# Fitting a helical minibinder to RimM

An exposed patch of protein with hydrophobic side chains scattered among polar ones poses an awkward chemical problem. A binder must cover the greasy parts closely while offering partners to the charges and backbone groups that it takes away from water. The patch here belonged to ribosome maturation factor RimM from a Marinimicrobia bacterium and was built from strands, loops and short helical stretches. The structures and binding changes described below were all predicted by computation, and none was measured.

Target sequence: MLQDYISIGRITKPHGLKGGLKFFVYNESSIALLNRKKLIVSNKLKKIELRIEELNLKSSSYLIKFFNINDRNDAENYRDFEIYIPRSDLADDGDIFLVDFIECELFFEDKKIGTIVDVVSYSSNNLLKVVSLKNKNHLIPIKKELIKFFDKKNRKLVMQTIEGVLDIC

Starting binder, 76 residues: GKSLKEIYRNLISYFKRKGGEAANYRANMVQKFLEAGDKVSRKQIEALWLYLYYAAGDADDEAREALQDFKDYLNQ

The two are predicted to dock like this:
């Protein structure tokens, strides 16, 4: 488990014949990859540290070349790997990474709802899976405009706008 | 326009047809609002609409239409 790391994107496919790879990042305004020399790539089966040889972030093409990955067959081994960096390298409080909410306590105003245990996707929307103090599961939509306050250090997320709906459930 | 009870029944039917954990959770939530009737405040009804808008508002045209009917009710 990469407890001190955060996923910032995913490798999609090989590019070219000399080991290049296409990728995307979850937050295109993030500077997480600027001047970076290495990162971790991972799937369910393996995790490996790779050294970045070349990085191209032009608007229509996100391309990366790693040292020691020098042909298309080698590059194919990394299709669909997630890209991770250390949490300590996060630069900006304005960027919201959904994985940061896992293990946080969720509040509506001053009312503690429970602990966020997962983030799941449904169609075009992300939902927090929350286990309440009474051990019931709740699925809470998450968007930046619903966040009132997020304290990464103390693992506390305060949300607005849907208070009271859970009282009926 | 449609009544609130009719709006709730349409949403419940829609979510039950979709199935799965998230849709079933939403159907149960709307069902509890239907059962509660006048015991819920206007603010709670608005919170339900907002929850569904963020949880399911872009799912497909049927969801969008049902949620628009709900919003129209709230704007009366």
């Amino acid at each position: 488990m990469l407890q001190d790391y955060i996923s910032i994107g995913r490798i999609t496919k090989p590019h070219g014949l000399k080991g290049g790879l296409k990728f995307f990042v979850y937050n295109e305004s993030s500077i997480a990859l600027l001047n970076r020399k290495k990162l971790i790539v991972s799937n369910k089966l393996k995790k490996i540290e790779l050294r970045i040889e070349e990085l191209n972030l032009k608007s229509s093409s996100y391309l990366i070349k790693f040292f020691n990955i020098n042909d298309r067959n080698d590059a194919e081994n990394y299709r669909d790997f997630e890209i991770y960096i250390p949490r300590s390298d996060l630069a900006d409080d304005g960027d919201i990474f959904l994985v940061d909410f896992i293990e946080c306590e969720l509040f509506f105003e001053d009312k503690k709802i429970g602990t966020i245990v997962d983030v799941v996707s449904y169609s075009s929307n992300n939902l927090l899976k929350v286990v309440s103090l009474k051990n019931k599961n709740h699925l809470i939509p998450i968007k930046k405009e619903l966040i009132k306050f997020f304290d990464k250090k103390n693992r506390k997320l305060v949300m607005q706008t849907i208070e009271g709906v859970l009282d009926i459930c | 326009g449609k009544s609130l009870k009719e709006i709730y029944r349409n949403l419940i039917s829609y979510f039950k047809r979709k199935g799965g954990e998230a849709a079933n959770y939403r159907a149960n939530m709307v069902q509890k609002f239907l059962e509660a009737g006048d015991k819920v405040s206007r603010k709670q009804i608005e919170a339900l609409w907002l929850y569904l808008y963020y949880a399911a508002g872009d799912a497909d045209d049927e969801a969008r239409e049902a949620l628009q009917d709900f919003k129209d009710y709230l704007n009366q």

In the starting model, the binder's second and third helices did most of the touching. They faced the target's Y122, a strand running through H138, L139 and P141, and a hydrophobic stretch including I162, V165 and I168. Residues numbered above 76 always belong to the target, and the others to the binder. Each variant was made from the best design so far, the incumbent, and compared with it.

## E21D and K32Y

Once E21D and K32Y were introduced, the predicted interaction weakened greatly. In the incumbent, both positions lay on helix 2: E21 formed a salt bridge with the target's K129 and rested against L139, while K32 lay against I168. The variant could not be placed on the target with confidence.

Aspartate keeps glutamate's charge but is one methylene shorter, which might have left K129 out of reach. Tyrosine replaces a flexible, charged chain with a rigid ring. This variant alone could not separate the two effects, and both changes were dropped.

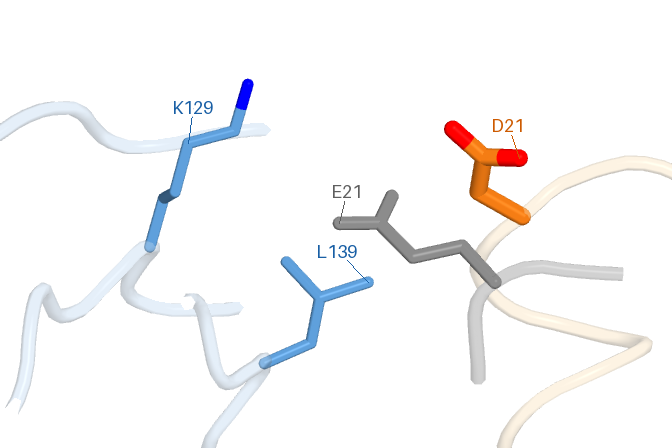
E21D beside the target's K129 and L139, with the old side chain in gray, the new one in orange and target residues in blue. Here and below, any dashes link polar atoms that lie close in one sampled model; the text goes by what most predictions agree on, which may be fewer bonds.

## Y51I

Predicted affinity after Y51I was reduced. Y51, on helix 3, had hydrogen-bonded to the backbone of the target's L139 while packing against L139, P141 and I162. With isoleucine, no reliable binding arrangement emerged. Isoleucine is hydrophobic but has neither the broad ring nor the hydroxyl, so greasiness alone seemed insufficient here. Y51 stayed.

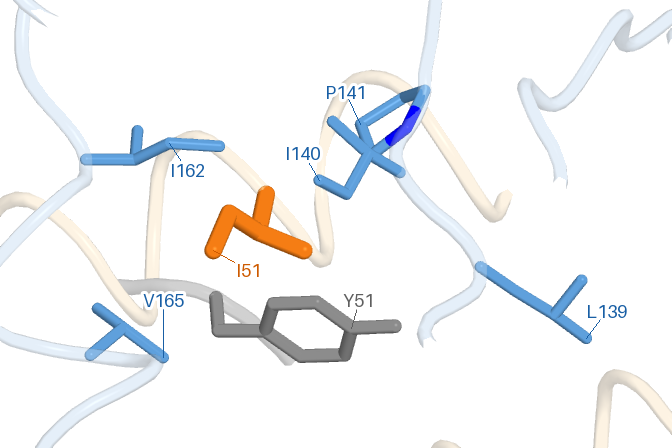
Y51I with the target's L139, I140, P141, I162 and V165.

## A47G

A47G appeared to have little effect on modelled binding. This helix 3 alanine had only grazed the target's T161, I162 and V165. Glycine similarly brushed I162, E163 and V165, and the binder's K43 picked up a contact with E163. The methyl group probably contributed little, but removing it brought no clear benefit, so the incumbent stood.

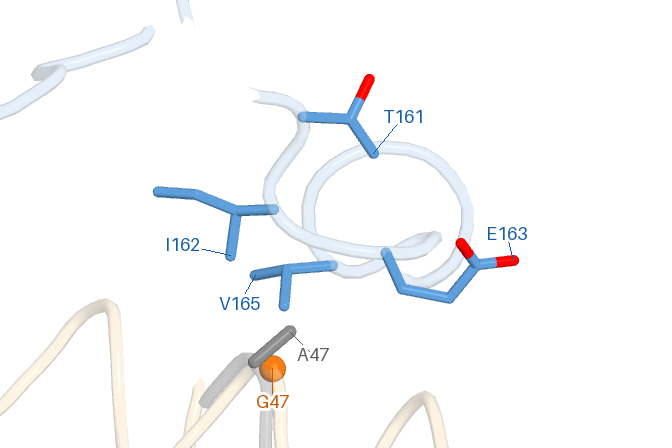
A47G near the target's T161, I162, E163 and V165.

## L48Y

With L48Y, predicted binding went down. L48 on helix 3 had sat against the target's V165, a simple pairing of aliphatic side chains, and the variant's position on the target was uncertain. A longer, rigid ring with a polar tip may have been hard to fit into that space. Leucine was retained.

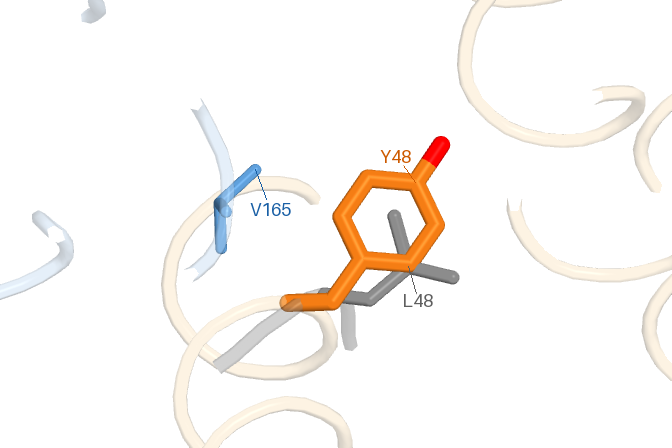
L48Y next to the target's V165.

## R42K

R42K left the computed interaction essentially undisturbed. Neither arginine nor lysine at this helix 3 position touched the target consistently, and the positive charge was preserved. Elsewhere, the binder's A55 lost its packing against P141 without evident cost. The change was not kept.

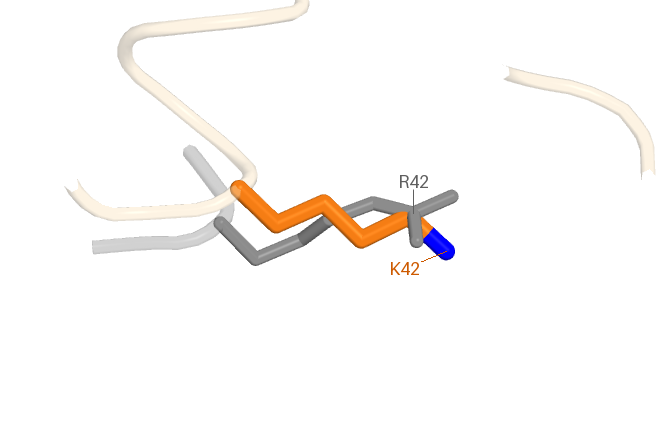
R42K, with no target residue close enough to be drawn.

## E21Q and M29Y

Once E21Q and M29Y were made, the modelled interaction became far weaker. E21 had paired with the target's K129, and M29, further along helix 2, had packed against V165 and C169. No trustworthy complex was obtained for the variant.

Glutamine has glutamate's length but no charge, so it cannot form a salt bridge. Tyrosine is bulkier and less pliable than methionine and could have crowded the hydrophobic patch. Either or both might have been responsible, and neither was carried forward.

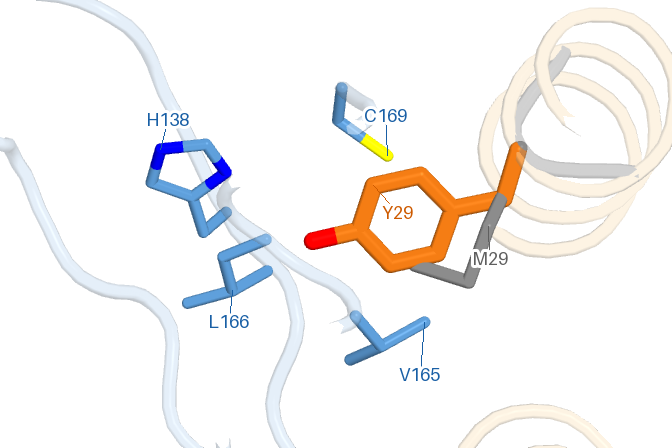
M29Y, with the variant laid onto the earlier design's pose, among the target's H138, V165, L166 and C169.

## K32Y

Predicted affinity after K32Y on its own was about the same. Lysine had lain against the target's I168, whereas tyrosine lay against the neighboring C169, apparently an even trade. The incumbent remained.

This result also clarified the first variant. Since K32Y was tolerated alone, that large loss probably came from E21D, or from the combination.

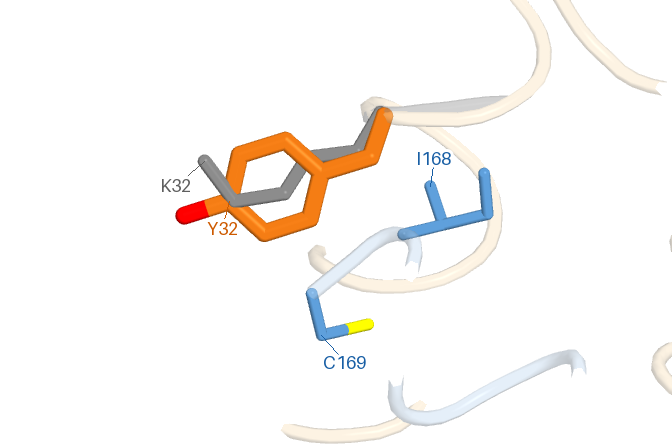
K32Y beside the target's I168 and C169, with the old binder laid onto the new pose.

## Y51K

Y51K appeared to impair binding severely in the prediction. The ring contacts with the target's L139, P141 and I162 gave way to a complex too uncertain to interpret. Lysine can donate hydrogen bonds, but here it would bring a charge into largely hydrophobic surroundings. Taken with Y51I, this suggested that the site favored tyrosine's combination of a flat, uncharged ring and a polar tip. Y51 was again retained.

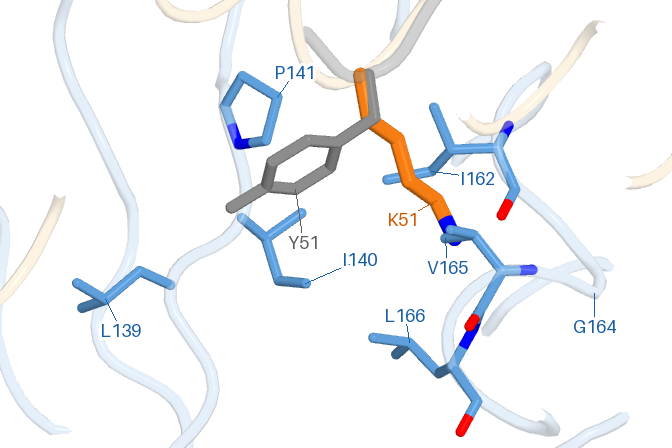
Y51K, with the variant laid onto the earlier design's pose, among the target's L139, I140, P141, I162, G164, V165 and L166.

## D58S

With D58S, predicted binding stayed put. D58, in the loop after helix 3, had made only glancing contact with the target's S124 and N125, and serine formed a hydrogen bond to S124. An exposed hydrogen bond often gains little because it replaces one with water, which may explain the result. The change was set aside.

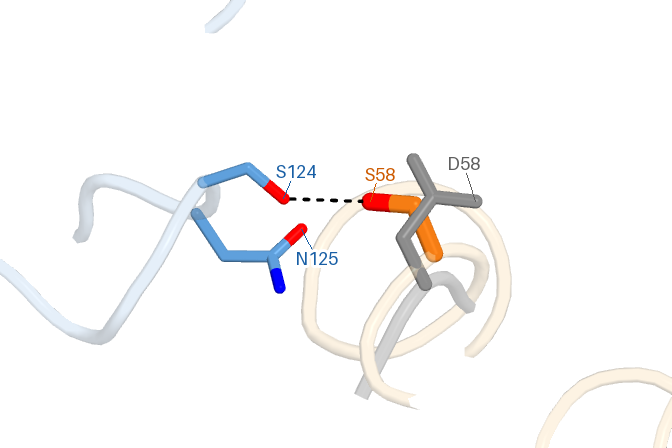
D58S near the target's S124 and N125.

## M29L and R64K

Following M29L and R64K, the predicted interaction was reinforced. Methionine at position 29 had touched the target's V165 and C169, whereas leucine packed against V165 alone. The binder's V40 also lost its contact with I168. Position 64, on helix 4, had no lasting target contact with either side chain.

The contacts did not explain the gain. Leucine favors helices and has less flexibility to lose on binding than methionine, which could have helped, but neither change was tested alone. Both entered the new incumbent.

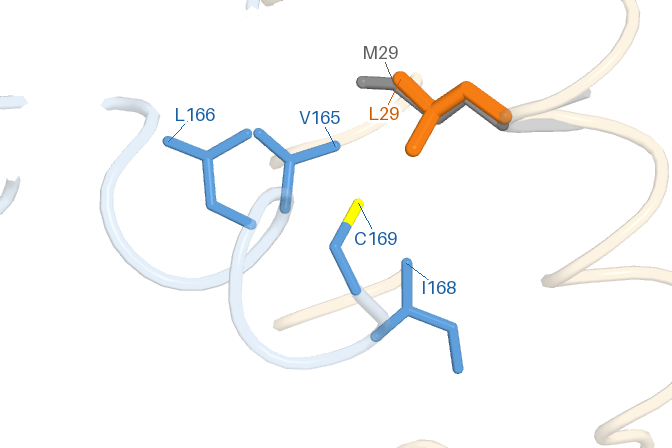
M29L with the target's V165, L166, I168 and C169.

## Y25F

Once Y25F was introduced, the computed interaction weakened sharply. Y25 on helix 2 had hydrogen-bonded to the target's H138 and packed against both H138 and L139. The phenylalanine variant found no dependable position on the target. Because the change removed only the hydroxyl, it suggested that this hydrogen bond was an important anchor. Y25 was kept.

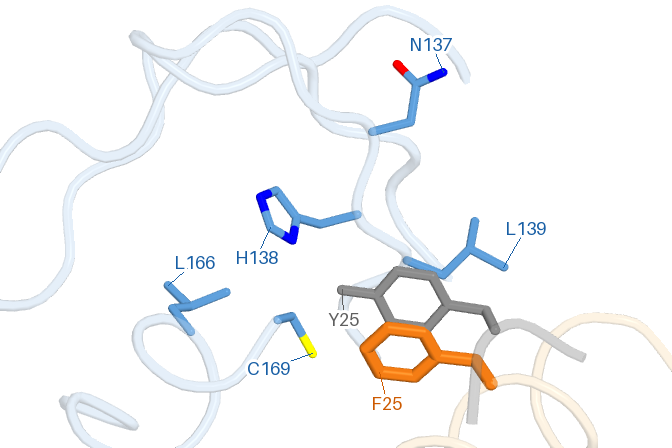
Y25F among the target's N137, H138, L139, L166 and C169.

## Y25K and Q44R

Predicted affinity after Y25K and Q44R was greatly reduced. In the incumbent, Y25 engaged H138 and L139, and Q44 on helix 3 hydrogen-bonded to the backbone of the target's G164. The variant's binding mode was unresolved.

Lysine offers neither the ring nor the hydroxyl of tyrosine, so the loss was consistent with Y25F. The longer, charged arginine might also have disturbed the G164 bond, but its share was unknown. Both changes were discarded.

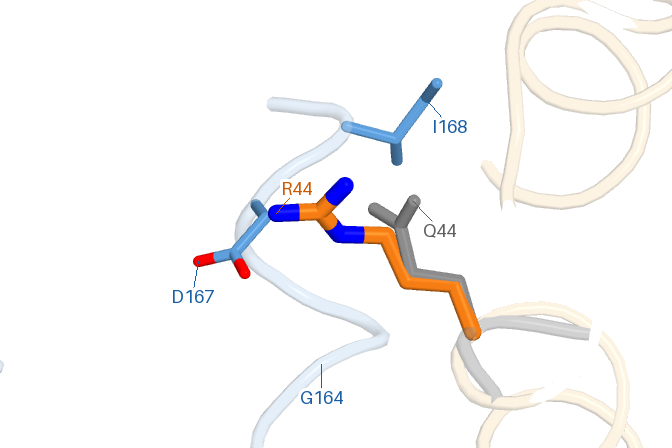
Q44R, with the variant laid onto the earlier design's pose, near the target's G164, D167 and I168.

## R26M

R26M appeared to improve predicted binding substantially. Arginine on helix 2 had scarcely reached the target's Y122 and L127, whereas methionine packed against Y122. The binder's F15, A23 and A56 also came into contact with Y122, although the E21 contact with L139 and the L48 contact with V165 were lost.

Methionine is flexible, nonpolar and well suited to lying against an aromatic ring. Putting it in place of a strongly hydrated charge probably let a hydrophobic pocket form around Y122. This variant became the incumbent.

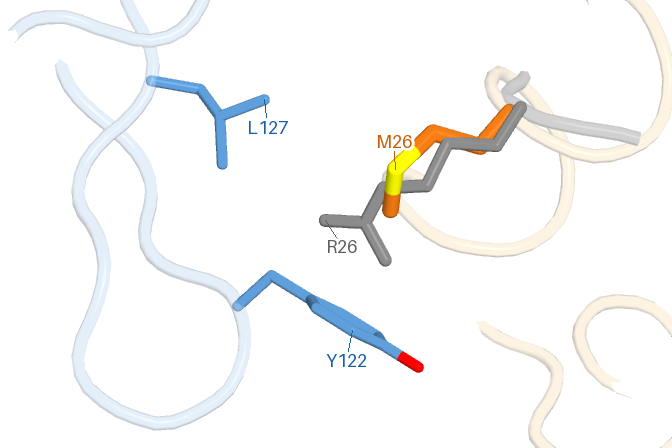
R26M beside the target's Y122 and L127.

## W49Y

With W49Y, modelled binding went up. Neither ring at this helix 3 position made sustained contact with the target. Among its neighbors, L48 regained its packing against V165, while L50 lost a contact with I162. The smaller ring may have subtly altered how the helix sat, but the contacts gave no clear explanation. The change was carried forward.

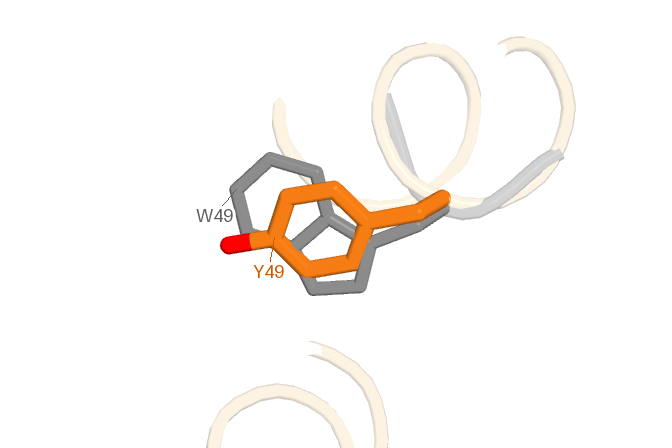
W49Y, with no target residue near enough to be drawn.

## Y14H and L29I

Under Y14H and L29I, the predicted interaction was undermined. Position 14, on helix 1, only skimmed the target's Y122 with either side chain, and isoleucine at position 29 still packed against V165. Around them, however, F33 and L48 lost contact with V165, and V40, which had returned to I168, lost it again. New contacts of Q44 with G164 and A59 with Y122 evidently did not compensate.

Isoleucine branches next to the backbone and may have disturbed this hydrophobic cluster, although Y14H could have contributed too. Neither change was kept.

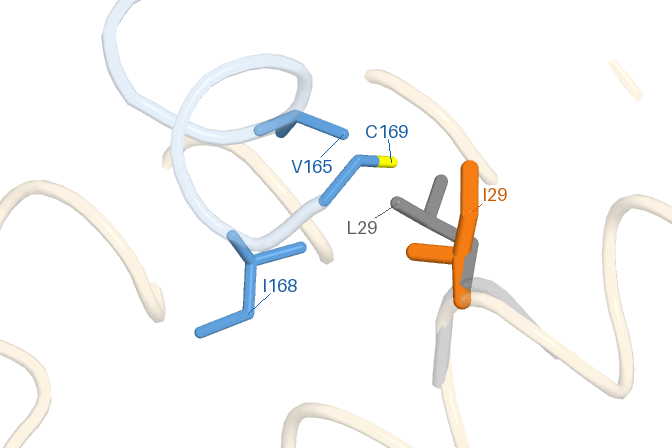
L29I with the target's V165, I168 and C169.

## A55L

Once A55L was introduced, the predicted interaction was much weaker. A55, at the end of helix 3, had packed against the target's P141 and hydrogen-bonded through its backbone to N125. Leucine kept these interactions and also reached L127, and Q44 gained packing against G164.

The contacts alone therefore did not account for the loss. One possibility is that leucine strained a space suited to a methyl group, since extra contact need not mean a better fit. Alanine stayed.

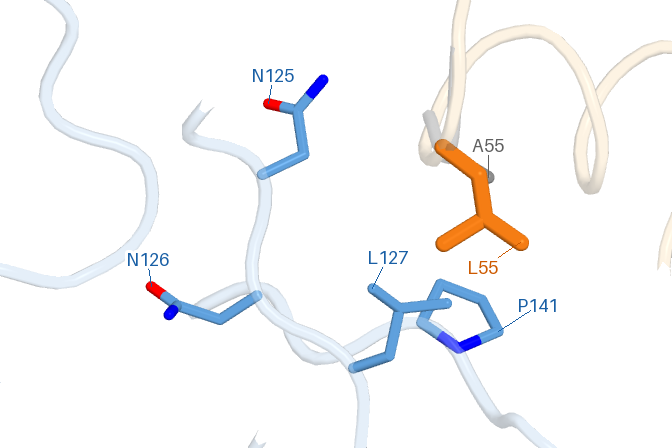
A55L among the target's N125, N126, L127 and P141, with the old binder laid onto the new pose.

## The final design

The best design overall was the W49Y variant, which carried R26M, M29L, W49Y and R64K. It was predicted to bind far better than the starting design, and its interface was modelled with confidence.

Final sequence: GKSLKEIYRNLISYFKRKGGEAANYMANLVQKFLEAGDKVSRKQIEALYLYLYYAAGDADDEAKEALQDFKDYLNQ

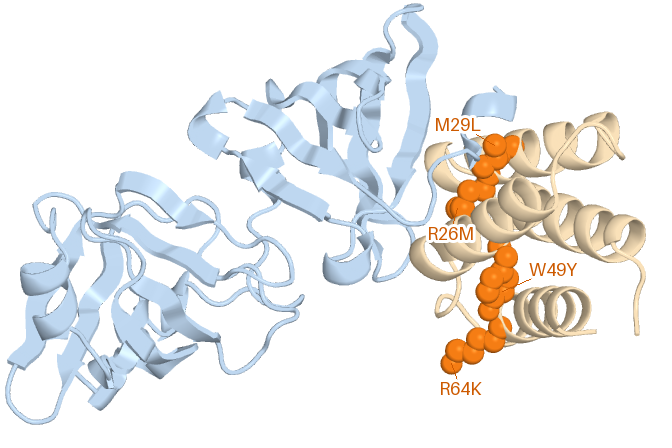
The whole final complex, with the target in pale blue, the binder in pale orange and side chains that differ from the start as orange spheres.

## What this target wants from a binder

The predictions favored tyrosines at binder positions 25 and 51, each combining ring packing with a hydrogen bond, to the target's H138 and L139 backbone respectively. They also supported glutamate at position 21, opposite K129, although its replacements were only tested alongside other changes.

Around these anchors, the models favored well-fitted nonpolar surface. Methionine at position 26 joined F15, A22, A23 and A56 around the target's Y122. L29, F33, V40 and L48 covered V165 and I168, while a small alanine at position 55 sat against P141. Y54 lay across the target's P141, K143, E145 and L146 but was never varied. Positions 32, 42, 47 and 58 tolerated the changes tried, and tyrosine was preferred to tryptophan at position 49 despite making no steady contact.

The predictions argued against replacing either anchoring tyrosine, keeping arginine at position 26, or adding bulk at positions 48 and 55. More tentatively, they disfavored shortening or neutralizing E21 and putting tyrosine or isoleucine at position 29.